# Swapping side chains at a nanobody's interface with an Acacia enzyme

A histidine, one helical turn from a phenylalanine, is the landmark of this site on ADP-ribosyl cyclase/cyclic ADP-ribose hydrolase from Acacia crassicarpa. The binder is a 122-residue nanobody.

Target sequence: MAFSPSPSSSPINPSPSNEERRRYDVFLTYKTKCKTVVSLETSLRDASIRIYNDQDGPISPALVRVIELSRIVIFVFTKYFGSSRYCLDKLDIVVNYQKNMGKKVFPLFCGVSLTDLRQEMGIIAELMSRGDLQKHDFFKWRRAYTEATSLYRCTISAECSR

Starting nanobody: QVQLQESGGGLVQAGGSLRLSCAASGRTYTLGSIGWFRQAPGKEREFVAAVYLNDGSTYNADSVKGRFTISRDNAKNTVSLQMNSLKPEDTAVYYCAASYISSTREEDYHYWGQGTQVTVSS

Here is the predicted structure of the unmutated complex.
Amino acid sequence: MAFSPSPSSSPINPSPSNEERRRYDVFLTYKTKCKTVVSLETSLRDASIRIYNDQDGPISPALVRVIELSRIVIFVFTKYFGSSRYCLDKLDIVVNYQKNMGKKVFPLFCGVSLTDLRQEMGIIAELMSRGDLQKHDFFKWRRAYTEATSLYRCTISAECSR
Amino acid sequence: QVQLQESGGGLVQAGGSLRLSCAASGRTYTLGSIGWFRQAPGKEREFVAAVYLNDGSTYNADSVKGRFTISRDNAKNTVSLQMNSLKPEDTAVYYCAASYISSTREEDYHYWGQGTQVTVSS
Repeated sequence: MAFSPSPSSSPINPSPSNEERRRYDVFLTYKTKCKTVVSLETSLRDASIRIYNDQDGPISPALVRVIELSRIVIFVFTKYFGSSRYCLDKLDIVVNYQKNMGKKVFPLFCGVSLTDLRQEMGIIAELMSRGDLQKHDFFKWRRAYTEATSLYRCTISAECSR
Repeated sequence: QVQLQESGGGLVQAGGSLRLSCAASGRTYTLGSIGWFRQAPGKEREFVAAVYLNDGSTYNADSVKGRFTISRDNAKNTVSLQMNSLKPEDTAVYYCAASYISSTREEDYHYWGQGTQVTVSS
């Protein structure tokens, strides 16, 4: 990240961040780097596409800025992606940008099917019914799996052009 | 990039009510939640209530359930906390805060107001 600390009021001293806003073509985010992700990353780098490689980790204002300034987001779903709080948080942000700002989001489902998503949500619902989960956590998972399912179905339908 | 401004604090007798308001300005389109935290003298700041901006759902701390109601008003960028049946233990500085994500955890909130004092006399 290369932000200018002080934008100039003069036209001849514009903020350096204007020339550096699009440092990345792709924001690539995943919980686990599967073989498909490794292959995709290699192909994109061979094509000289600038990738921000975002591994499972906490959210920061700097990371949110990178998401905003990237041309597209590739969001990788794997089995039990919801077991990562950070993955859930990133999905929340990415979907917010998609719905409110028109951010282009391409989901990539690595070894996870629609049936898998339903089964995972079923496990979470059972935990909630037994009192093993707080309502806040349950609703966060429910929202994330609803969004993941919606994105999965969009990979099959042209109606999801964004 | 987001500025938050609280209003509505003051002194009230036990059993009374107050309504706090929080006005958000700046890059508010980036926000996932707006909430209220409070800090009593000598205590750690604690979560009070939040509204999730994507679907309007709300969450309250157990200590204030049934007494406090968070709501988002007509302006969309204004969030209110209606505080009823106030008790002396509700005395605290109340902070409006905003997060990029839908969360009730303090560490996920990156923008904070200056705080407004609420004092509940016995």

Every structure and outcome here comes from prediction, not measurement. Each mutant is compared with the incumbent, the best design so far, and its swaps are carried forward only where stated. Swaps are always in the binder, and numbering is sequential along each chain.

## The histidine and the CDR3 loop

Problem: What consequence does Y59→K have for binding?

Solution: Predicted binding becomes weaker. The CDR2 tyrosine rests against target H136 and F139, whereas lysine finds no lasting partner. Losing that contact is the likely cost.

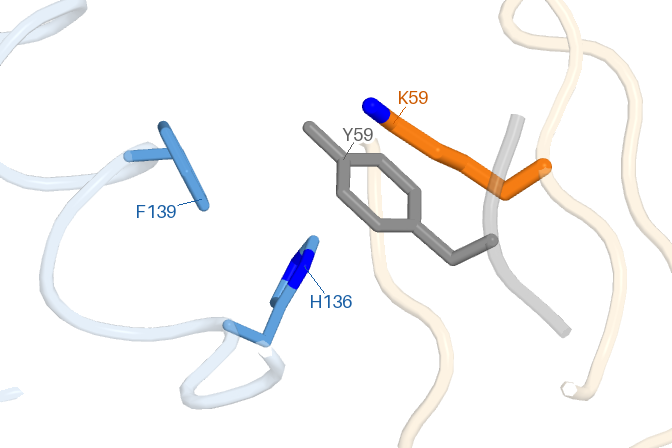
Y59→K, with the old side chain gray, the new one orange, and target H136 and F139 blue. The close-ups each come from a single predicted structure, whose polar contacts are dashed; some don't hold up in repeat predictions, and the text doesn't count them.

Problem: Does R105→Q impair binding?

Solution: No, predicted binding is left about intact. The CDR3 arginine lies against the similarly charged target R85. Glutamine meets target H136 instead, and binder I101 gains contact with target D92, but relieving the apparent repulsion brings no clear benefit.

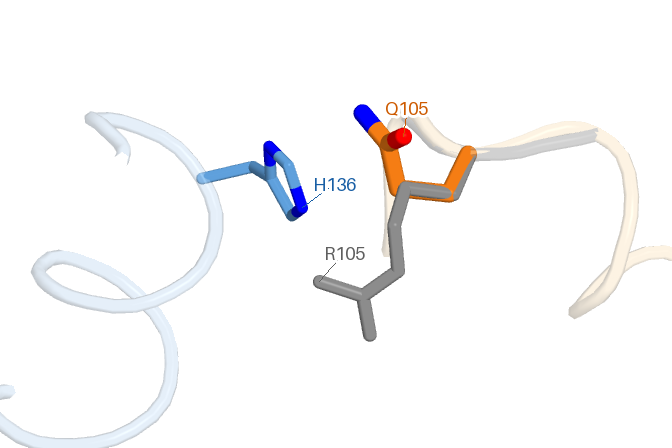
R105→Q near target H136, with the old binder laid onto the new pose.

Problem: Would you estimate that Y100→F/S102→N strengthens, weakens or preserves binding?

Solution: It preserves binding, by this prediction. Either ring at position 100 covers target P61, V64 and I93. Position 102 loses its hydrogen bonds to target D92 but keeps its backbone bond to K140. A new salt bridge from binder D55 to target R143 may compensate.

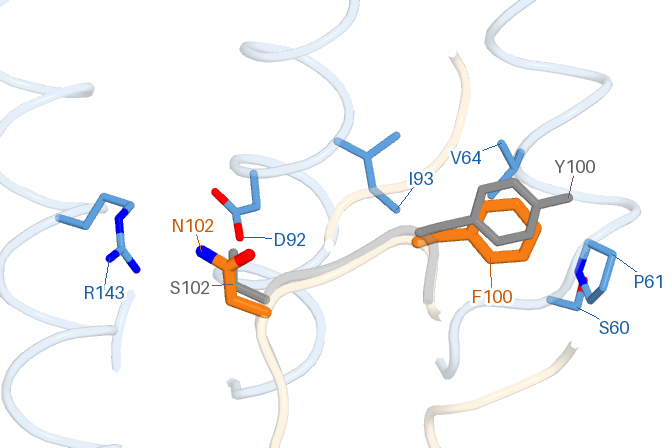
Y100→F/S102→N among target S60, P61, V64, D92, I93 and R143.

## CDR1 and CDR3 along the helices

Problem: What does L31→Q do to binding?

Solution: Predicted binding becomes far weaker. The CDR1 leucine only grazes target N96, yet the mutant cannot be placed reliably on the target. So slight a contact does not explain this; leucine may support the loop's shape.

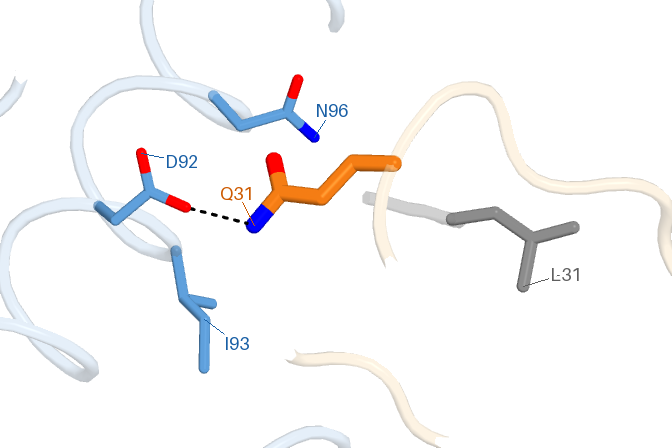
L31→Q near target D92, I93 and N96.

Problem: Does Y29→F/Y100→L impair binding?

Solution: Yes, predicted binding is severely impaired. In the incumbent, Y29 meets target M101, and Y100 covers target P61, V64 and I93. The mutant has no dependable docking arrangement, and neither swap can be blamed alone.

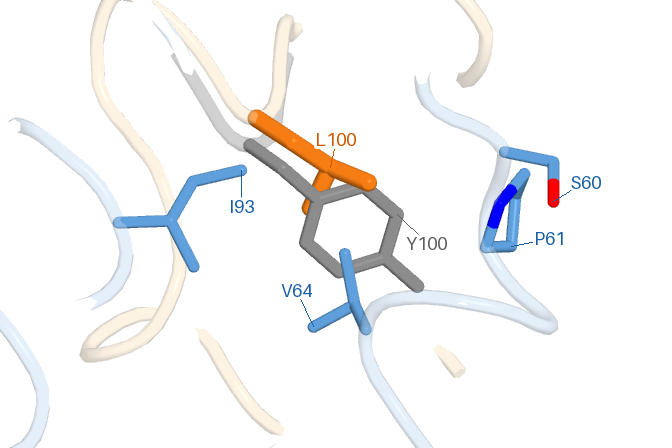
The Y100→L swap beside target S60, P61, V64 and I93.

Problem: Is T104→A expected to strengthen, weaken or preserve binding?

Solution: It strengthens binding, by this prediction, and the mutant becomes the incumbent. Threonine and alanine both merely brush target H136, so the contacts leave this CDR3 gain unexplained.

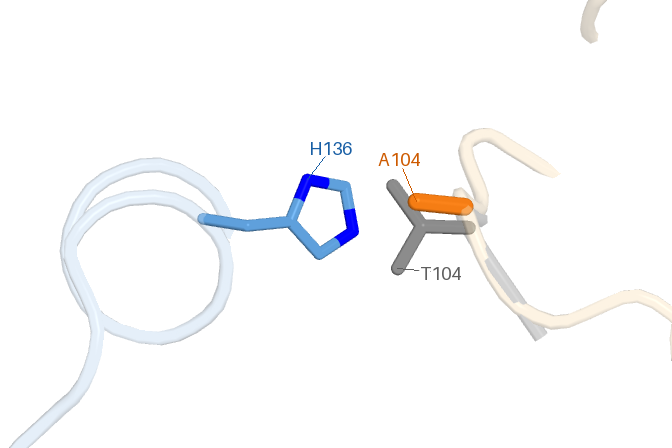
T104→A beside target H136.

Problem: What consequence does Y100→M have for binding?

Solution: Modelled binding becomes weaker. Methionine still reaches target P61 and V64 but loses I93. A flexible chain probably covers this hydrophobic patch less well than a flat ring.

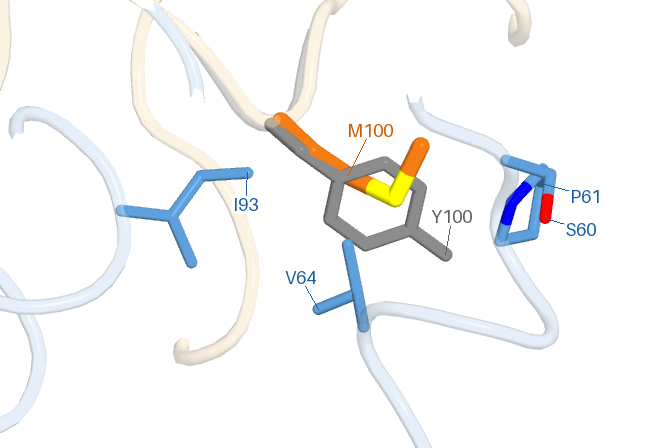
Y100→M with target S60, P61, V64 and I93.

## Around the target's aspartates

Problem: Does N54→V/E107→D impair binding?

Solution: No, computed binding stays about level. In CDR2, valine gives up asparagine's hydrogen bond to target D92 but still leans on R143. In CDR3, the shorter acid loses a faint contact with target R85. Both lost contacts appear dispensable here.

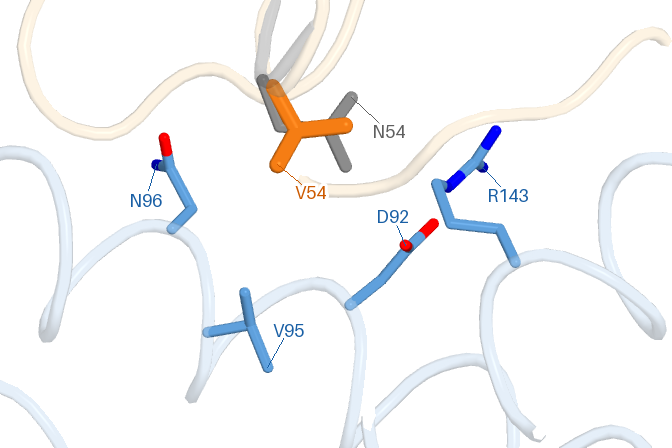
N54→V near target D92, V95, N96 and R143, with the old binder laid onto the new pose.

Problem: What is your best estimate for I101→G: stronger, weaker or preserved binding?

Solution: Stronger, by this prediction, and the swap joins T104→A in the incumbent. Isoleucine presses against target D89 and I93, while glycine only skims D89. Binder S102 moves a backbone hydrogen bond from target D92 to D89, suggesting that less bulk lets CDR3 settle differently against the acids.

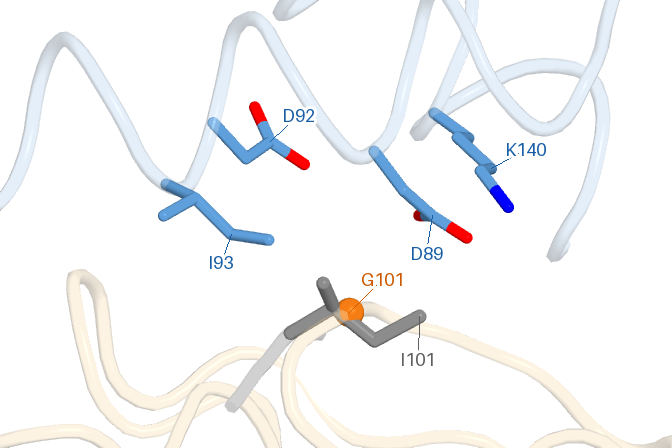
I101→G among target D89, D92, I93 and K140.

Problem: How does G101→R/Y111→W affect binding?

Solution: Predicted binding becomes much weaker. The original residues lightly touch target D89 and P61, respectively, and the mutant yields no trustworthy pose. Both swaps add bulk, so crowding is plausible, though their effects cannot be separated.

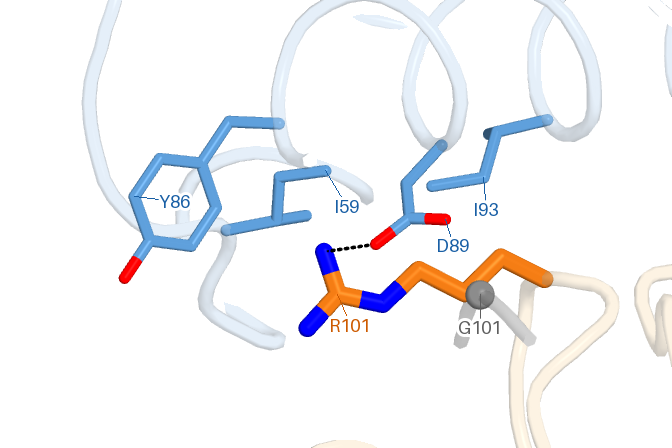
The G101→R swap near target I59, Y86, D89 and I93.

## The charged rim

Problem: Does R27→Y/S102→K impair binding?

Solution: Yes, greatly, in the prediction. Binder R27 had a salt bridge to target E68, despite nearby R65, and binder S102 had backbone bonds to target D89 and K140. The mutant docks differently, with its tyrosine at target K31 and K79 and its lysine's backbone bonded to target D132. Either swap could have displaced it.

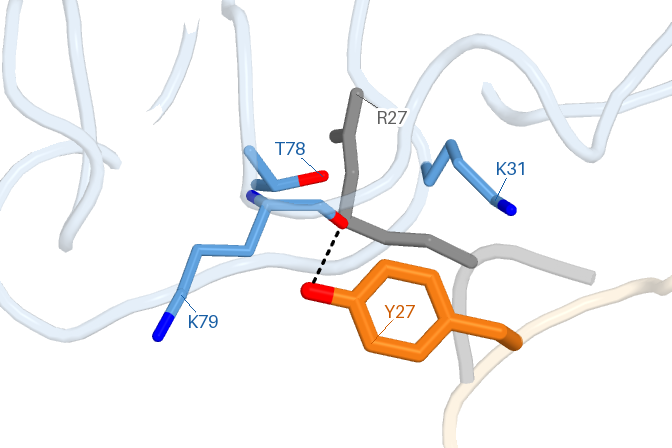
R27→Y near target K31, T78 and K79, with the old binder laid onto the new pose.

Problem: Would you expect Y29→K to strengthen, weaken or preserve binding?

Solution: It preserves binding, as modelled. Tyrosine's hydrogen bond to target E68 gives way to lysine lying against M101. The pose shifts, and binder S102 exchanges its backbone bond to target D89 for a hydrogen bond to D92. These trades seem to balance.

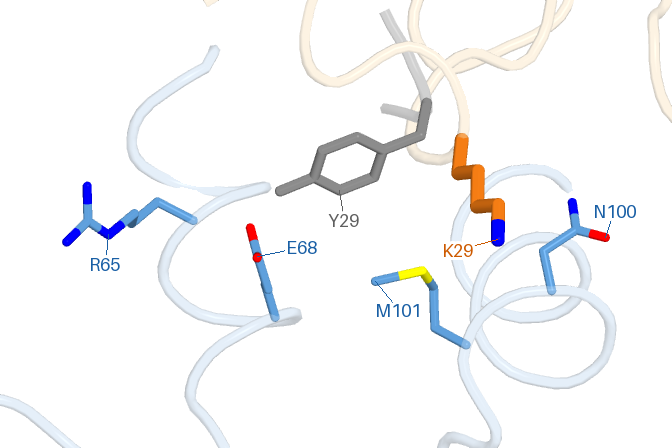
Y29→K among target R65, E68, N100 and M101.

Problem: What consequence does D108→Y have for binding?

Solution: Computed binding becomes far weaker. The CDR3 aspartate forms a salt bridge with target R85; tyrosine contacts R85 and Y86 but offers no opposite charge. Binder S102 also loses its backbone bond to target D89. Packing apparently cannot replace these polar links, even with binder R105 no longer close to R85's charge.

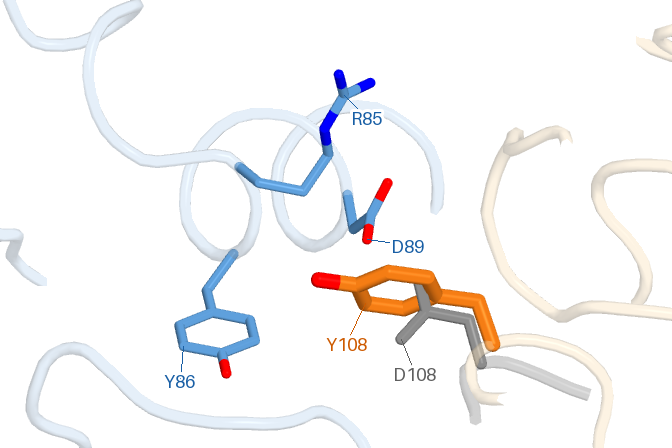
D108→Y beside target R85, Y86 and D89.

## The CDR2 face and the hydrophobic patch

Problem: Does Y59→N/Y100→F impair binding?

Solution: No, it greatly improves predicted binding, and both swaps enter the incumbent. Position 59 stays against target H136 and now hydrogen-bonds to it instead of Q134. The ring at 100 keeps target I59, P61 and V64, exchanging I93 for S60. Binder N54 gains contacts with target D92, N96 and R143, while binder Y29 loses its bond to target E68. Neither swap is tested alone, so the credit belongs to the pair.

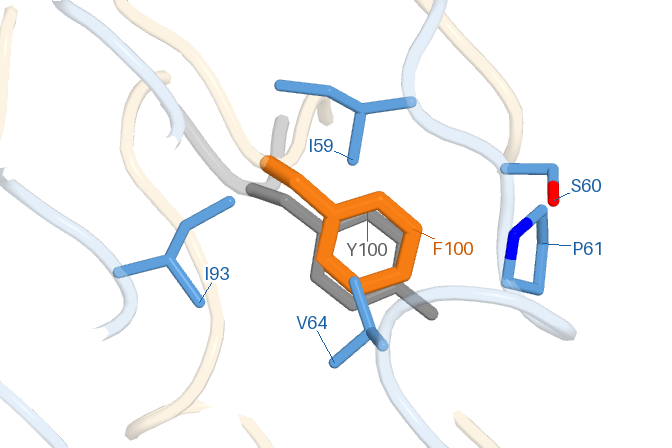
The Y100→F swap with target I59, S60, P61, V64 and I93.

Problem: By your estimate, does Y29→R strengthen, weaken or preserve binding?

Solution: It weakens binding, by this prediction. In this incumbent, tyrosine rests on target Y97. Arginine instead meets target M101 and makes a backbone hydrogen bond to N96, which loses its bond to binder N54. The cost may lie in disturbing that arrangement, since lysine was tolerated in an earlier background.

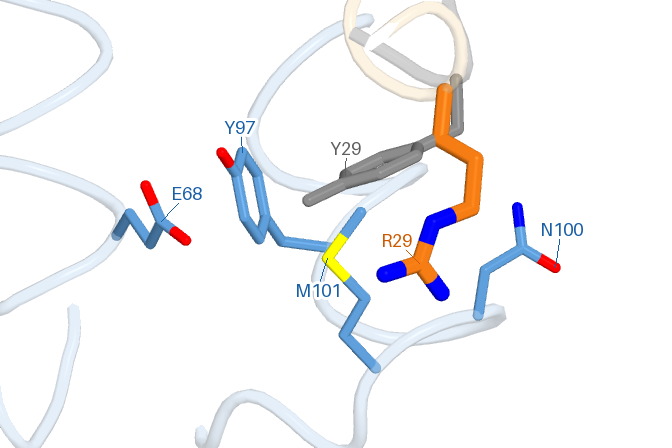
Y29→R among target E68, Y97, N100 and M101.

Problem: What does S102→M do to binding?

Solution: Predicted binding becomes much weaker. Serine lies against target K140, with backbone bonds to it and D89. Methionine keeps the K140 bond and reaches target R143, but the pose shifts, separating binder N54, S57 and F100 from target D92, F139 and I59, respectively. The longer side chain probably fits poorly.

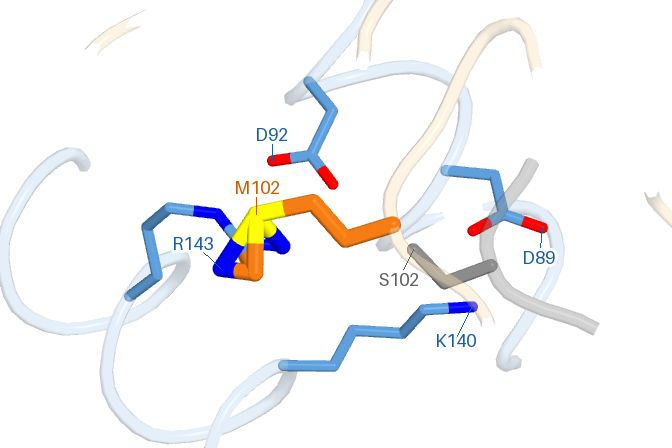
S102→M among target D89, D92, K140 and R143.

Problem: Does N54→S impair binding?

Solution: Yes, modelled binding is sharply impaired. Serine retains target R143 but loses D92 and the hydrogen bond to N96. Binder S57 and N59 also release target F139 and H136. Asparagine seems to brace CDR2 in this incumbent, although valine was tolerated in a paired swap before the N96 bond appeared.

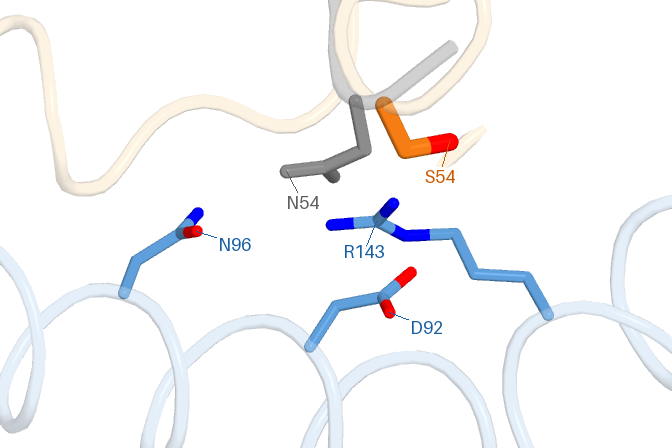
N54→S beside target D92, N96 and R143.

Problem: Is F100→I likely to strengthen, weaken or preserve binding?

Solution: It weakens binding greatly, by this prediction. Isoleucine keeps the ring's partners and adds target I93, while binder Y29 and Y111 gain target E68 and P61. However, binder S57 and N59 lose target F139 and H136. The ring may hold the nanobody at an angle that lets CDR2 engage.

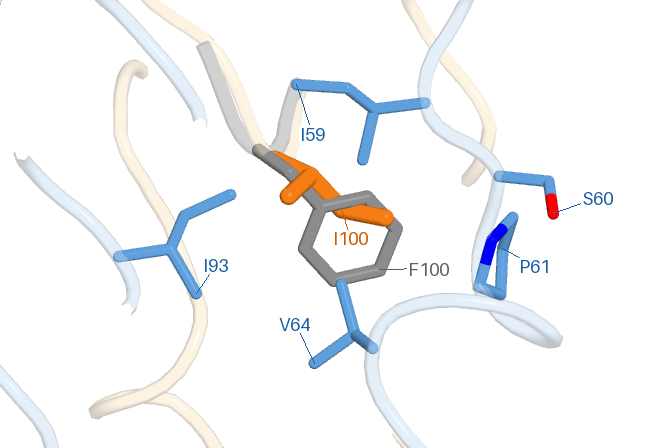
F100→I with target I59, S60, P61, V64 and I93.

## The whole interface

The best design carries Y59→N/Y100→F/I101→G/T104→A. Its predicted binding is far better than the start's, and its interface is modelled with confidence.

Final sequence: QVQLQESGGGLVQAGGSLRLSCAASGRTYTLGSIGWFRQAPGKEREFVAAVYLNDGSTNNADSVKGRFTISRDNAKNTVSLQMNSLKPEDTAVYYCAASFGSSAREEDYHYWGQGTQVTVSS

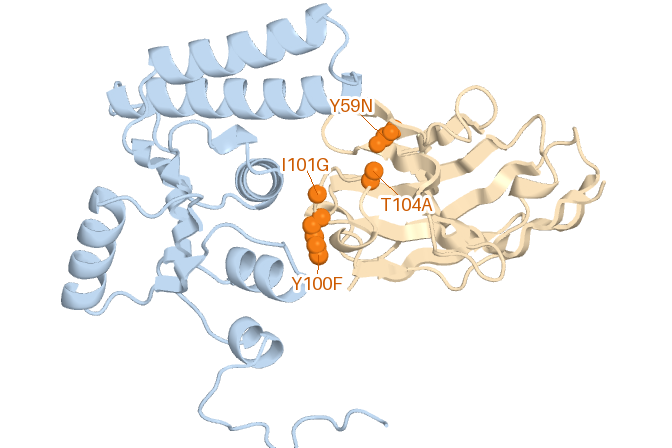
The final complex, with the target pale blue, the binder pale orange and side chains that differ from the start as orange spheres.

In CDR3, the predictions favor an aromatic ring at 100 over target I59, P61 and V64, glycine at 101, and alanine at 104. They also favor a small residue at 102, with backbone bonds to target D89 and K140, and an acid at 108 facing target R85.

In CDR2, they favor asparagine at 54, between target D92, N96 and R143, and asparagine at 59 against target H136, the latter tested only alongside binder F100. In CDR1, the best design retains L31, Y29 on target Y97, and R27 paired with target E68.

The predictions argue against aliphatic replacements at 100, lysine at 59, arginine at 29, glutamine at 31, serine at 54, losing the charge at 108, and long side chains at 102 and probably 101. An added local contact is a poor trade when another loop loses its hold.